# Reshaping a minibinder against a DUF1934 protein

Our target is a DUF1934 domain-containing protein from Erysipelotrichaceae. Its binding site is a surface of beta strands and adjoining loops, mixing hydrophobic, polar and charged side chains.

The target sequence: MVCRNLEMNVPGSFLLSIMMAEMRVHVKFTQYDLLENRSSVIADGNGILSGSRLMYLEKENPSAKNEILFEEGRIVLKRMADVSSETELLEGKPGMAKVTSPYGEMYLETSLERFSCSEEVWEAVYRILSDGEPVVYQRLVWEISPSEDDLHAGKQNMD

Our starting binder, 89 residues long: MRRRIRVKVRVKGLSNNPEFREQAEELADLVIDALEEFLEEDEYIVEFAYDFFTRVILIFLIDESGERRKVGYLLANGTLKLSVELEGQ

Co-folded model of the target and the binder:
Amino acid sequence: MVCRNLEMNVPGSFLLSIMMAEMRVHVKFTQYDLLENRSSVIADGNGILSGSRLMYLEKENPSAKNEILFEEGRIVLKRMADVSSETELLEGKPGMAKVTSPYGEMYLETSLERFSCSEEVWEAVYRILSDGEPVVYQRLVWEISPSEDDLHAGKQNMD
Amino acid sequence: MRRRIRVKVRVKGLSNNPEFREQAEELADLVIDALEEFLEEDEYIVEFAYDFFTRVILIFLIDESGERRKVGYLLANGTLKLSVELEGQ
């Protein structure tokens, strides 16, 4: 499976990429706990898509920012809140998650099982290991709905 | 009997585990009980901060002066680690 937002790499497409550097979207982010067979909607609201980078706020904690870089073979999950984390998922080899606090940094090994992306849906399934034991096994799904927005008052919620 | 330390609970960050919210007071009591012999004040706030991507819970203790210190963490598999270095720099 291959994740692509745009297929435009030639010089002309470079100019088009600049024009589409930042796009407002709707994001529904659902976390599935594969050990307990539960799911939770983490985000369901406005976000910004810039190339392979998706940014949005969490539903129950709007001060927490998520920044997702979703590239072929490499996914980076950033959470910026009172406690920050950066989780790197790599195709075919171990990755690392870093949790940052005043207590110092904590590192956990990651193991990407599979991923997929389309223009509307990004998906990653991975494990987090501690001392060689899986402590997390989860599926993350981002449903992305690009909007054809006016940047200003002409938006759909008028009326 | 142990001292009656007043315990208040604060949960920060997004929580997609409603059961943890219901259990946060029990966990806070466990944290205070485990650290009690090193605690000199009569009231503490136990603060839990979640990270959804790693499911690590960081644990902070806030004293009556508002001083915040990190006292441990909880992993998704139930491993709880607490520090007793309350006077360290």

Nothing here is measured: the complexes are predicted, and every effect on binding is inferred from how their interfaces score. Each mutant is made from the best design so far and compared with it.

## S15Q

We begin with S15Q, which ranks about the same as the start. Serine and glutamine alike only graze target Glu60 from this binder loop, so there seems little to gain. We keep the starting design.

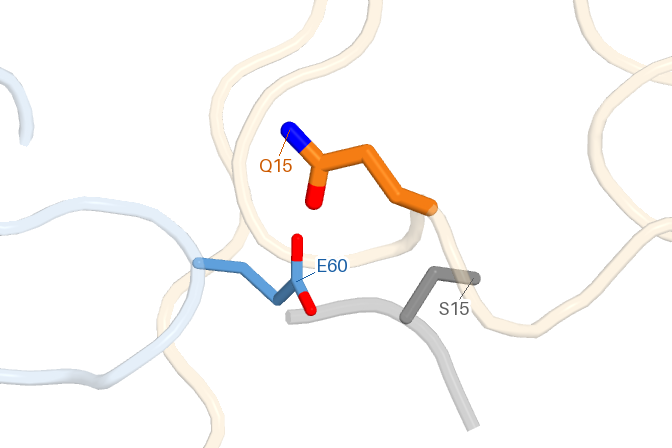
S15Q near target Glu60, with the old binder laid onto the new pose; the old side chain is gray, the new one orange and target residues blue. These views use one predicted model apiece and draw its polar contacts as dashes; the discussion ignores those that don't recur across predictions.

## R55L and A76L

With R55L and A76L, predicted binding is far weaker, and the binder cannot be placed reliably. Its Arg55 normally forms a salt bridge with target Asp33 and lies against Val136 and Gln138, while its Ala76 only brushes Val135 and Val136. Losing the charge pair is a plausible cause, though either swap could contribute.

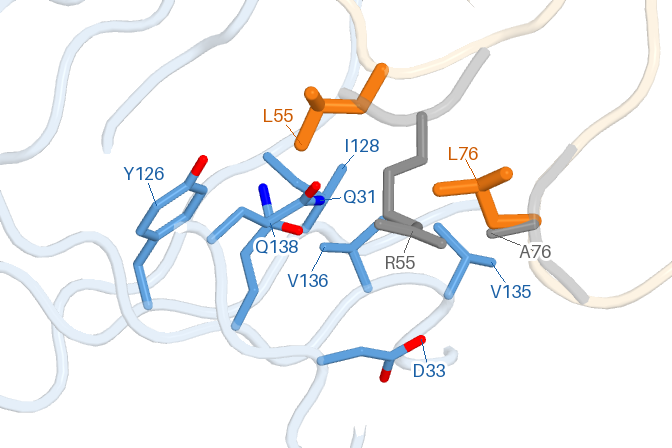
R55L and A76L laid onto the earlier pose, near target Asp33, Val135, Val136 and Gln138.

## L58V

L58V leaves the ranking essentially unchanged. The shorter side chain still rests on target Val83, apparently doing the same hydrophobic job. Leucine stays.

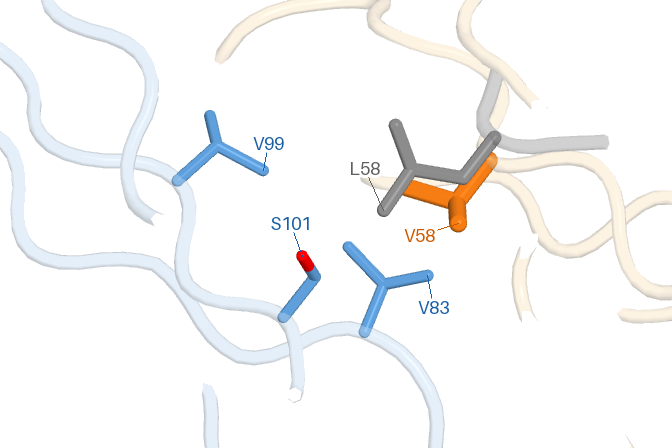
L58V beside target Val83, Val99 and Ser101.

## F53L

F53L ranks better and becomes the best design so far. In this binder loop, phenylalanine touches a broad patch including target Phe29, Asn66, Leu77, Arg79 and Leu140. Leucine keeps only Leu77, Arg79 and the backbone hydrogen bond to Gln138.

Elsewhere, binder Val56 gains contact with target Val99, Leu58 with Met106, and Arg68 with Tyr103. Perhaps the smaller side chain lets the whole binder settle more comfortably.

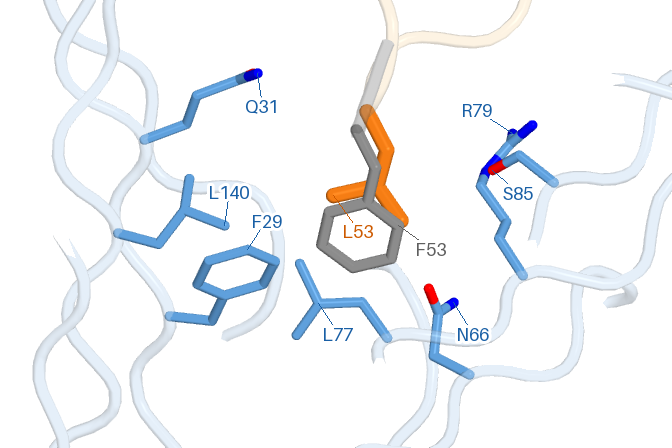
F53L among target Phe29, Asn66, Leu77, Arg79 and Leu140.

## D51S

D51S is expected to reduce affinity sharply, and leaves the pose uncertain. From a binder strand, Asp51 makes a salt bridge to target Arg79, hydrogen-bonds to Ser85 and touches Val83. Serine is shorter and uncharged, so it probably cannot hold that polar anchor.

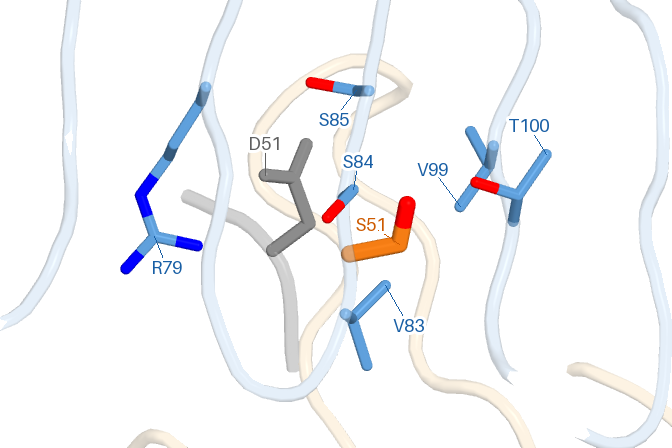
D51S laid onto the earlier pose, near target Arg79, Val83 and Ser85.

## K12R and V56M

The K12R and V56M mutant ranks worse, without a dependable model of the complex. Binder Lys12 had rested against target Asp82, and binder Val56 against Val99 and Met106. Both replacements are larger and might crowd the interface, but we cannot separate their effects.

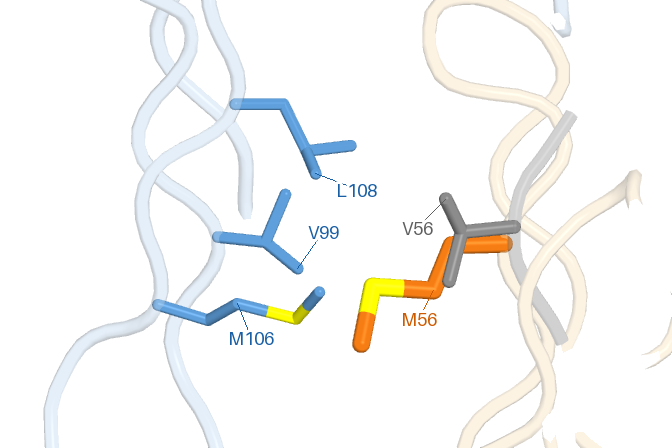
V56M near target Val99, Met106 and Leu108.

## F52W and R55L

Combining F52W with R55L is far inferior by the score, and no trustworthy pose emerges. Binder Phe52 fits against target Phe29, Ile42, Glu58 and Arg79, where tryptophan may be too bulky. Leucine at 55 again removes the charge that pairs with target Asp33. That casts suspicion on R55L, although we have not seen it alone.

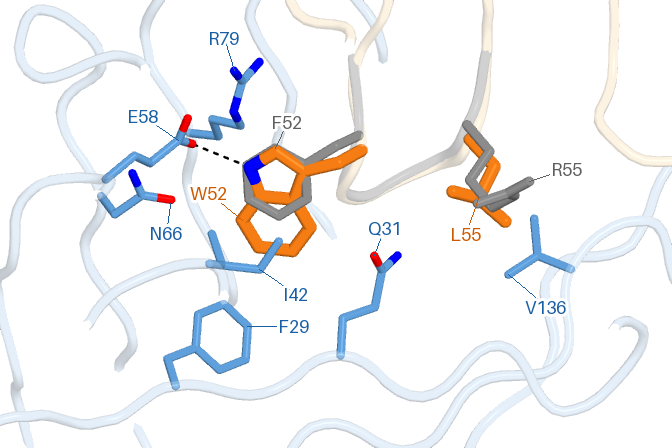
F52W and R55L, with target Phe29, Ile42, Glu58, Arg79 and Val136.

## L58M and K70L

For L58M with K70L, predicted binding is far stronger, and we carry both forward. Binder Leu58 touched target Val83, Val99 and Met106; methionine keeps the two valines and trades Met106 for Thr100 and Glu105. On the next binder strand, Lys70 touched target Gly104 and hydrogen-bonded to the Glu105 backbone. Leucine gives up that bond and lies against Tyr103 and Gly104.

Binder Phe60 also picks up target Val83, while Arg68 loses its hydrogen bond to Tyr103. A more continuous nonpolar surface could explain the gain, but the credit belongs to the pair.

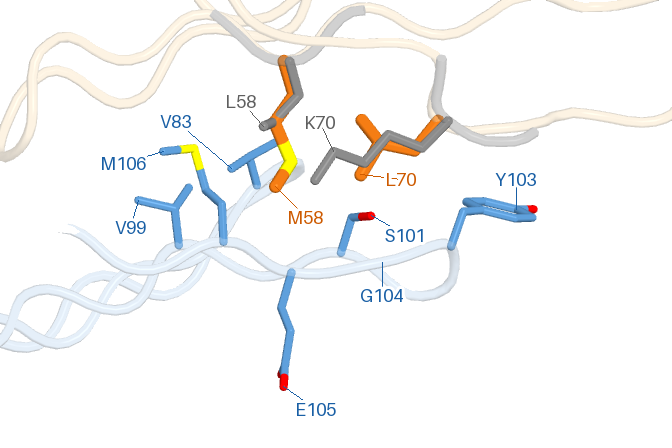
L58M and K70L against target Val83, Val99, Tyr103, Gly104 and Glu105.

## F52Q

F52Q is expected to enhance affinity, making this mutant the best design so far. Glutamine loses the ring's contacts with target Phe29 and Glu58 but keeps Ile42, Arg79 and the backbone hydrogen bond to Gln31. It also adds a side-chain hydrogen bond to Gln31, suggesting that this partly polar spot suits an amide. Next door, binder Leu53 exchanges target Leu77 for Phe29.

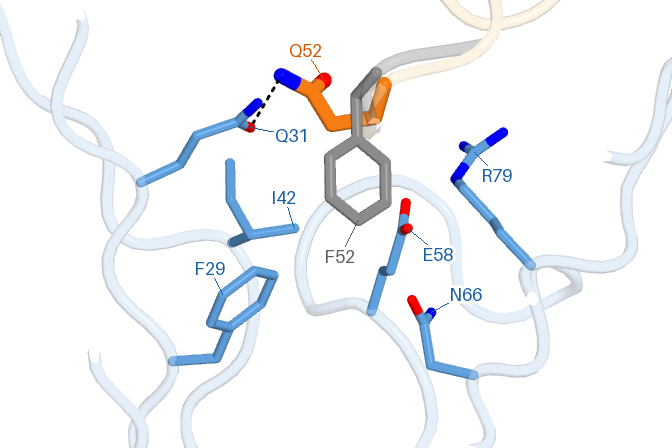
F52Q among target Phe29, Gln31, Ile42, Glu58 and Arg79.

## F60L

With F60L, the ranking holds level. The binder's ring spans target Val83, Ser101 and Tyr103, whereas leucine reaches only Tyr103. The extra coverage appears dispensable, but without a gain we retain phenylalanine.

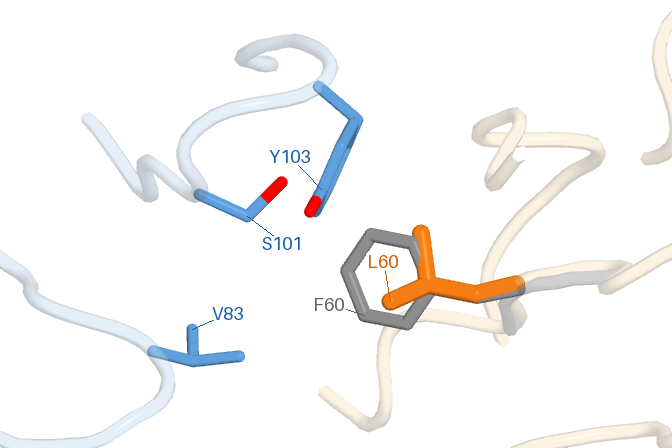
F60L beside target Val83, Ser101 and Tyr103.

## Y73F

Y73F makes no appreciable difference to predicted binding. The binder's ring still sits on target Met106 and now touches Glu105 too. The hydroxyl seems unimportant, and the swap is not kept.

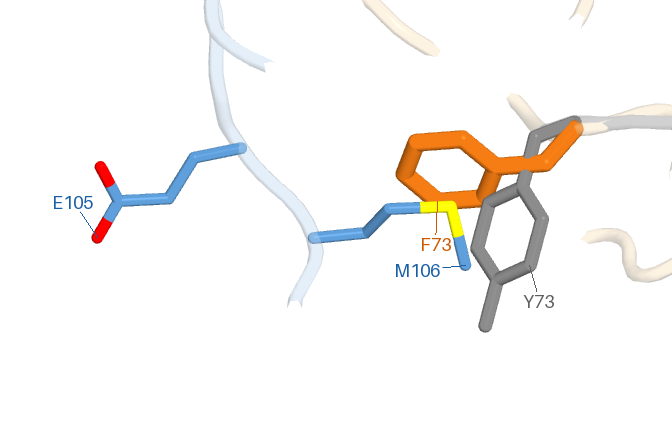
Y73F next to target Glu105 and Met106.

## Y73V

Y73V also ranks about the same. Even valine maintains the contact with target Met106, so an aromatic ring appears optional here. Tyrosine remains.

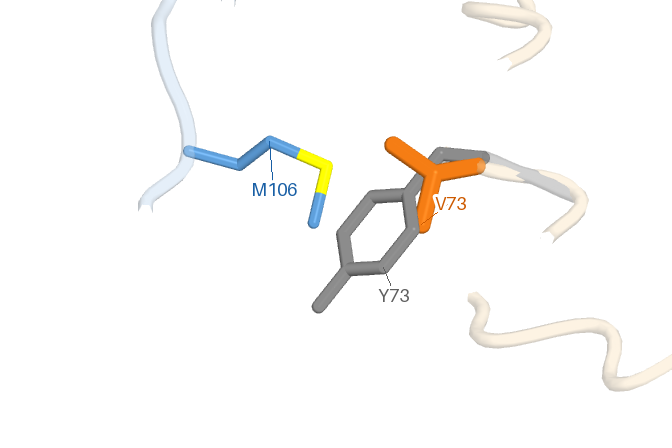
Y73V next to target Met106.

## L53M

By the score, L53M is on a par with the best design so far. Methionine preserves leucine's contacts with target Phe29, Arg79 and Gln138, and adds Leu77. Meanwhile, binder Arg55 comes close to target Arg38, a like charge that might offset any benefit. We stay with leucine.

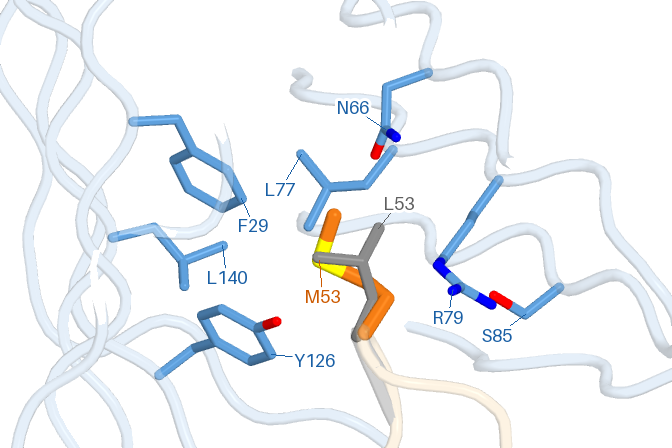
L53M among target Phe29, Leu77 and Arg79.

## Y50F and D51S

Together, Y50F and D51S rank worse. Either ring at binder position 50 only skims target Arg79 and Val83. Serine at 51, however, loses both the Arg79 salt bridge and the Ser85 hydrogen bond. Given its earlier result alone, D51S is the likelier cause.

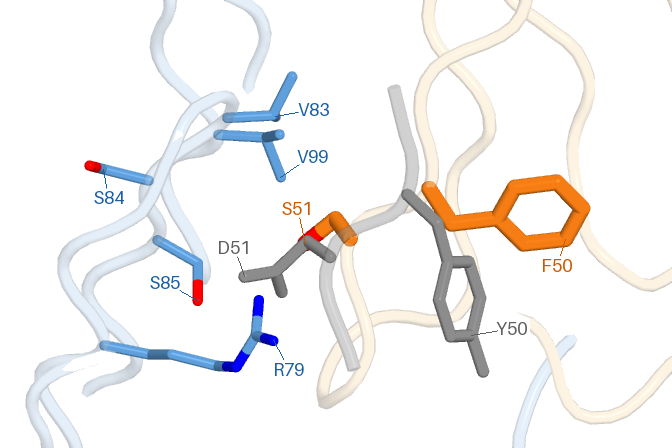
Y50F and D51S near target Arg79, Val83 and Ser85.

## D51F

Predicted binding is far weaker with D51F, and the binder's placement becomes unreliable. A phenyl ring can replace neither aspartate's charge pair with target Arg79 nor its hydrogen bond to Ser85. With both small and large neutral replacements faring poorly, the carboxylate itself seems to matter.

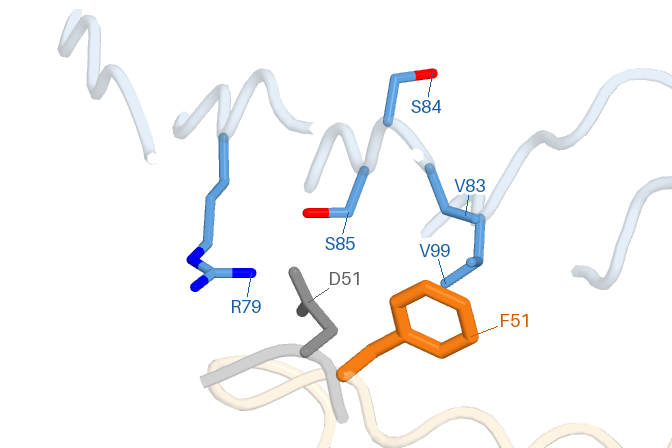
D51F near target Arg79, Val83 and Ser85.

## K81P

K81P is inferior by the score. Binder Lys81 hydrogen-bonds to target Ser130 and forms a salt bridge with Asp131, while proline makes no consistent contact. Proline also lacks a backbone NH and may disturb the strand, so lost bonds need not be the whole explanation.

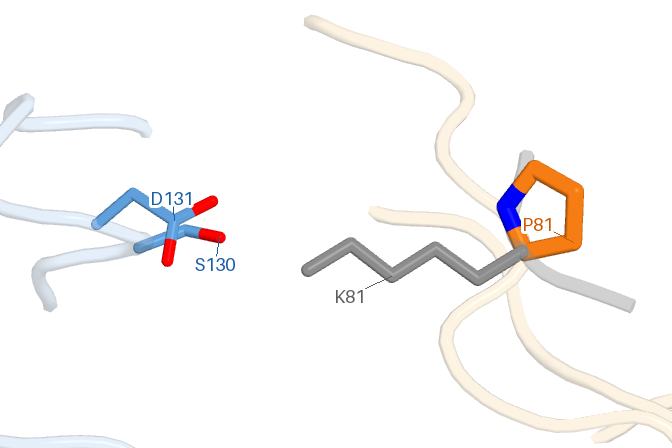
K81P near target Ser130 and Asp131.

## L53Y

L53Y ranks worse. Tyrosine keeps leucine's contacts, adds target Leu77 and Leu140, and hydrogen-bonds to target Tyr56 and Asn66. Those contacts alone do not explain the decline. Still, both aromatic residues tried here trail leucine while methionine matches it, hinting that a rigid ring fits less well.

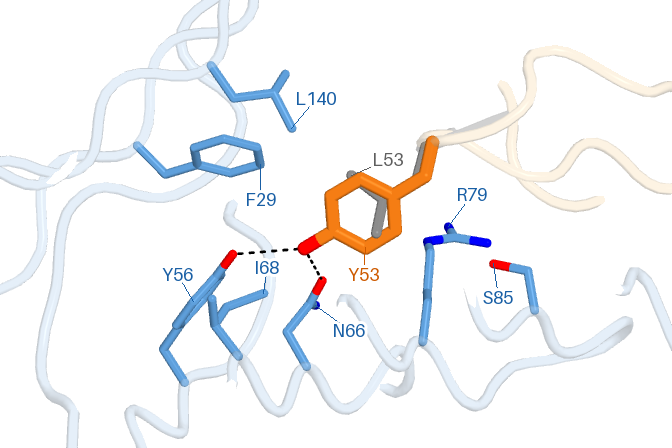
L53Y among target Phe29, Tyr56, Asn66, Arg79 and Leu140.

## The final design

The overall best carries F52Q, F53L, L58M and K70L. It ranks far better than the start, and its interface is predicted with confidence.

Its sequence: MRRRIRVKVRVKGLSNNPEFREQAEELADLVIDALEEFLEEDEYIVEFAYDQLTRVIMIFLIDESGERRLVGYLLANGTLKLSVELEGQ

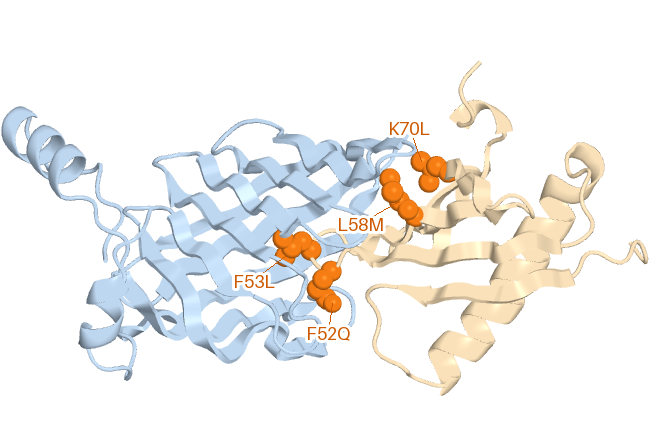
The final complex, with the target pale blue, the binder pale orange and side chains that differ from the start as orange spheres.

## What this target wants

The predictions favor a binder with complementary charges, most clearly Asp51 facing target Arg79 and Ser85. They also favor keeping binder Lys81 beside target Ser130 and Asp131 and, on less direct evidence, binder Arg55 opposite Asp33.

In the binder's loop, they prefer glutamine at 52, hydrogen-bonding to target Gln31, and leucine or methionine at 53, against Phe29 and Arg79. Along its strands, they favor Met58 and Leu70 together, covering target Val83, Val99 and the Tyr103 region. Binder Val56 meets target Val99 and Met106, while positions 60 and 73 tolerate smaller hydrophobic residues.

The modelled results argue against removing the charge at 51, placing an aromatic ring at 53 or putting proline at 81. Leucine at 55 and larger residues at 12, 52, 56 and 76 also call for caution, though each was tried only alongside another swap.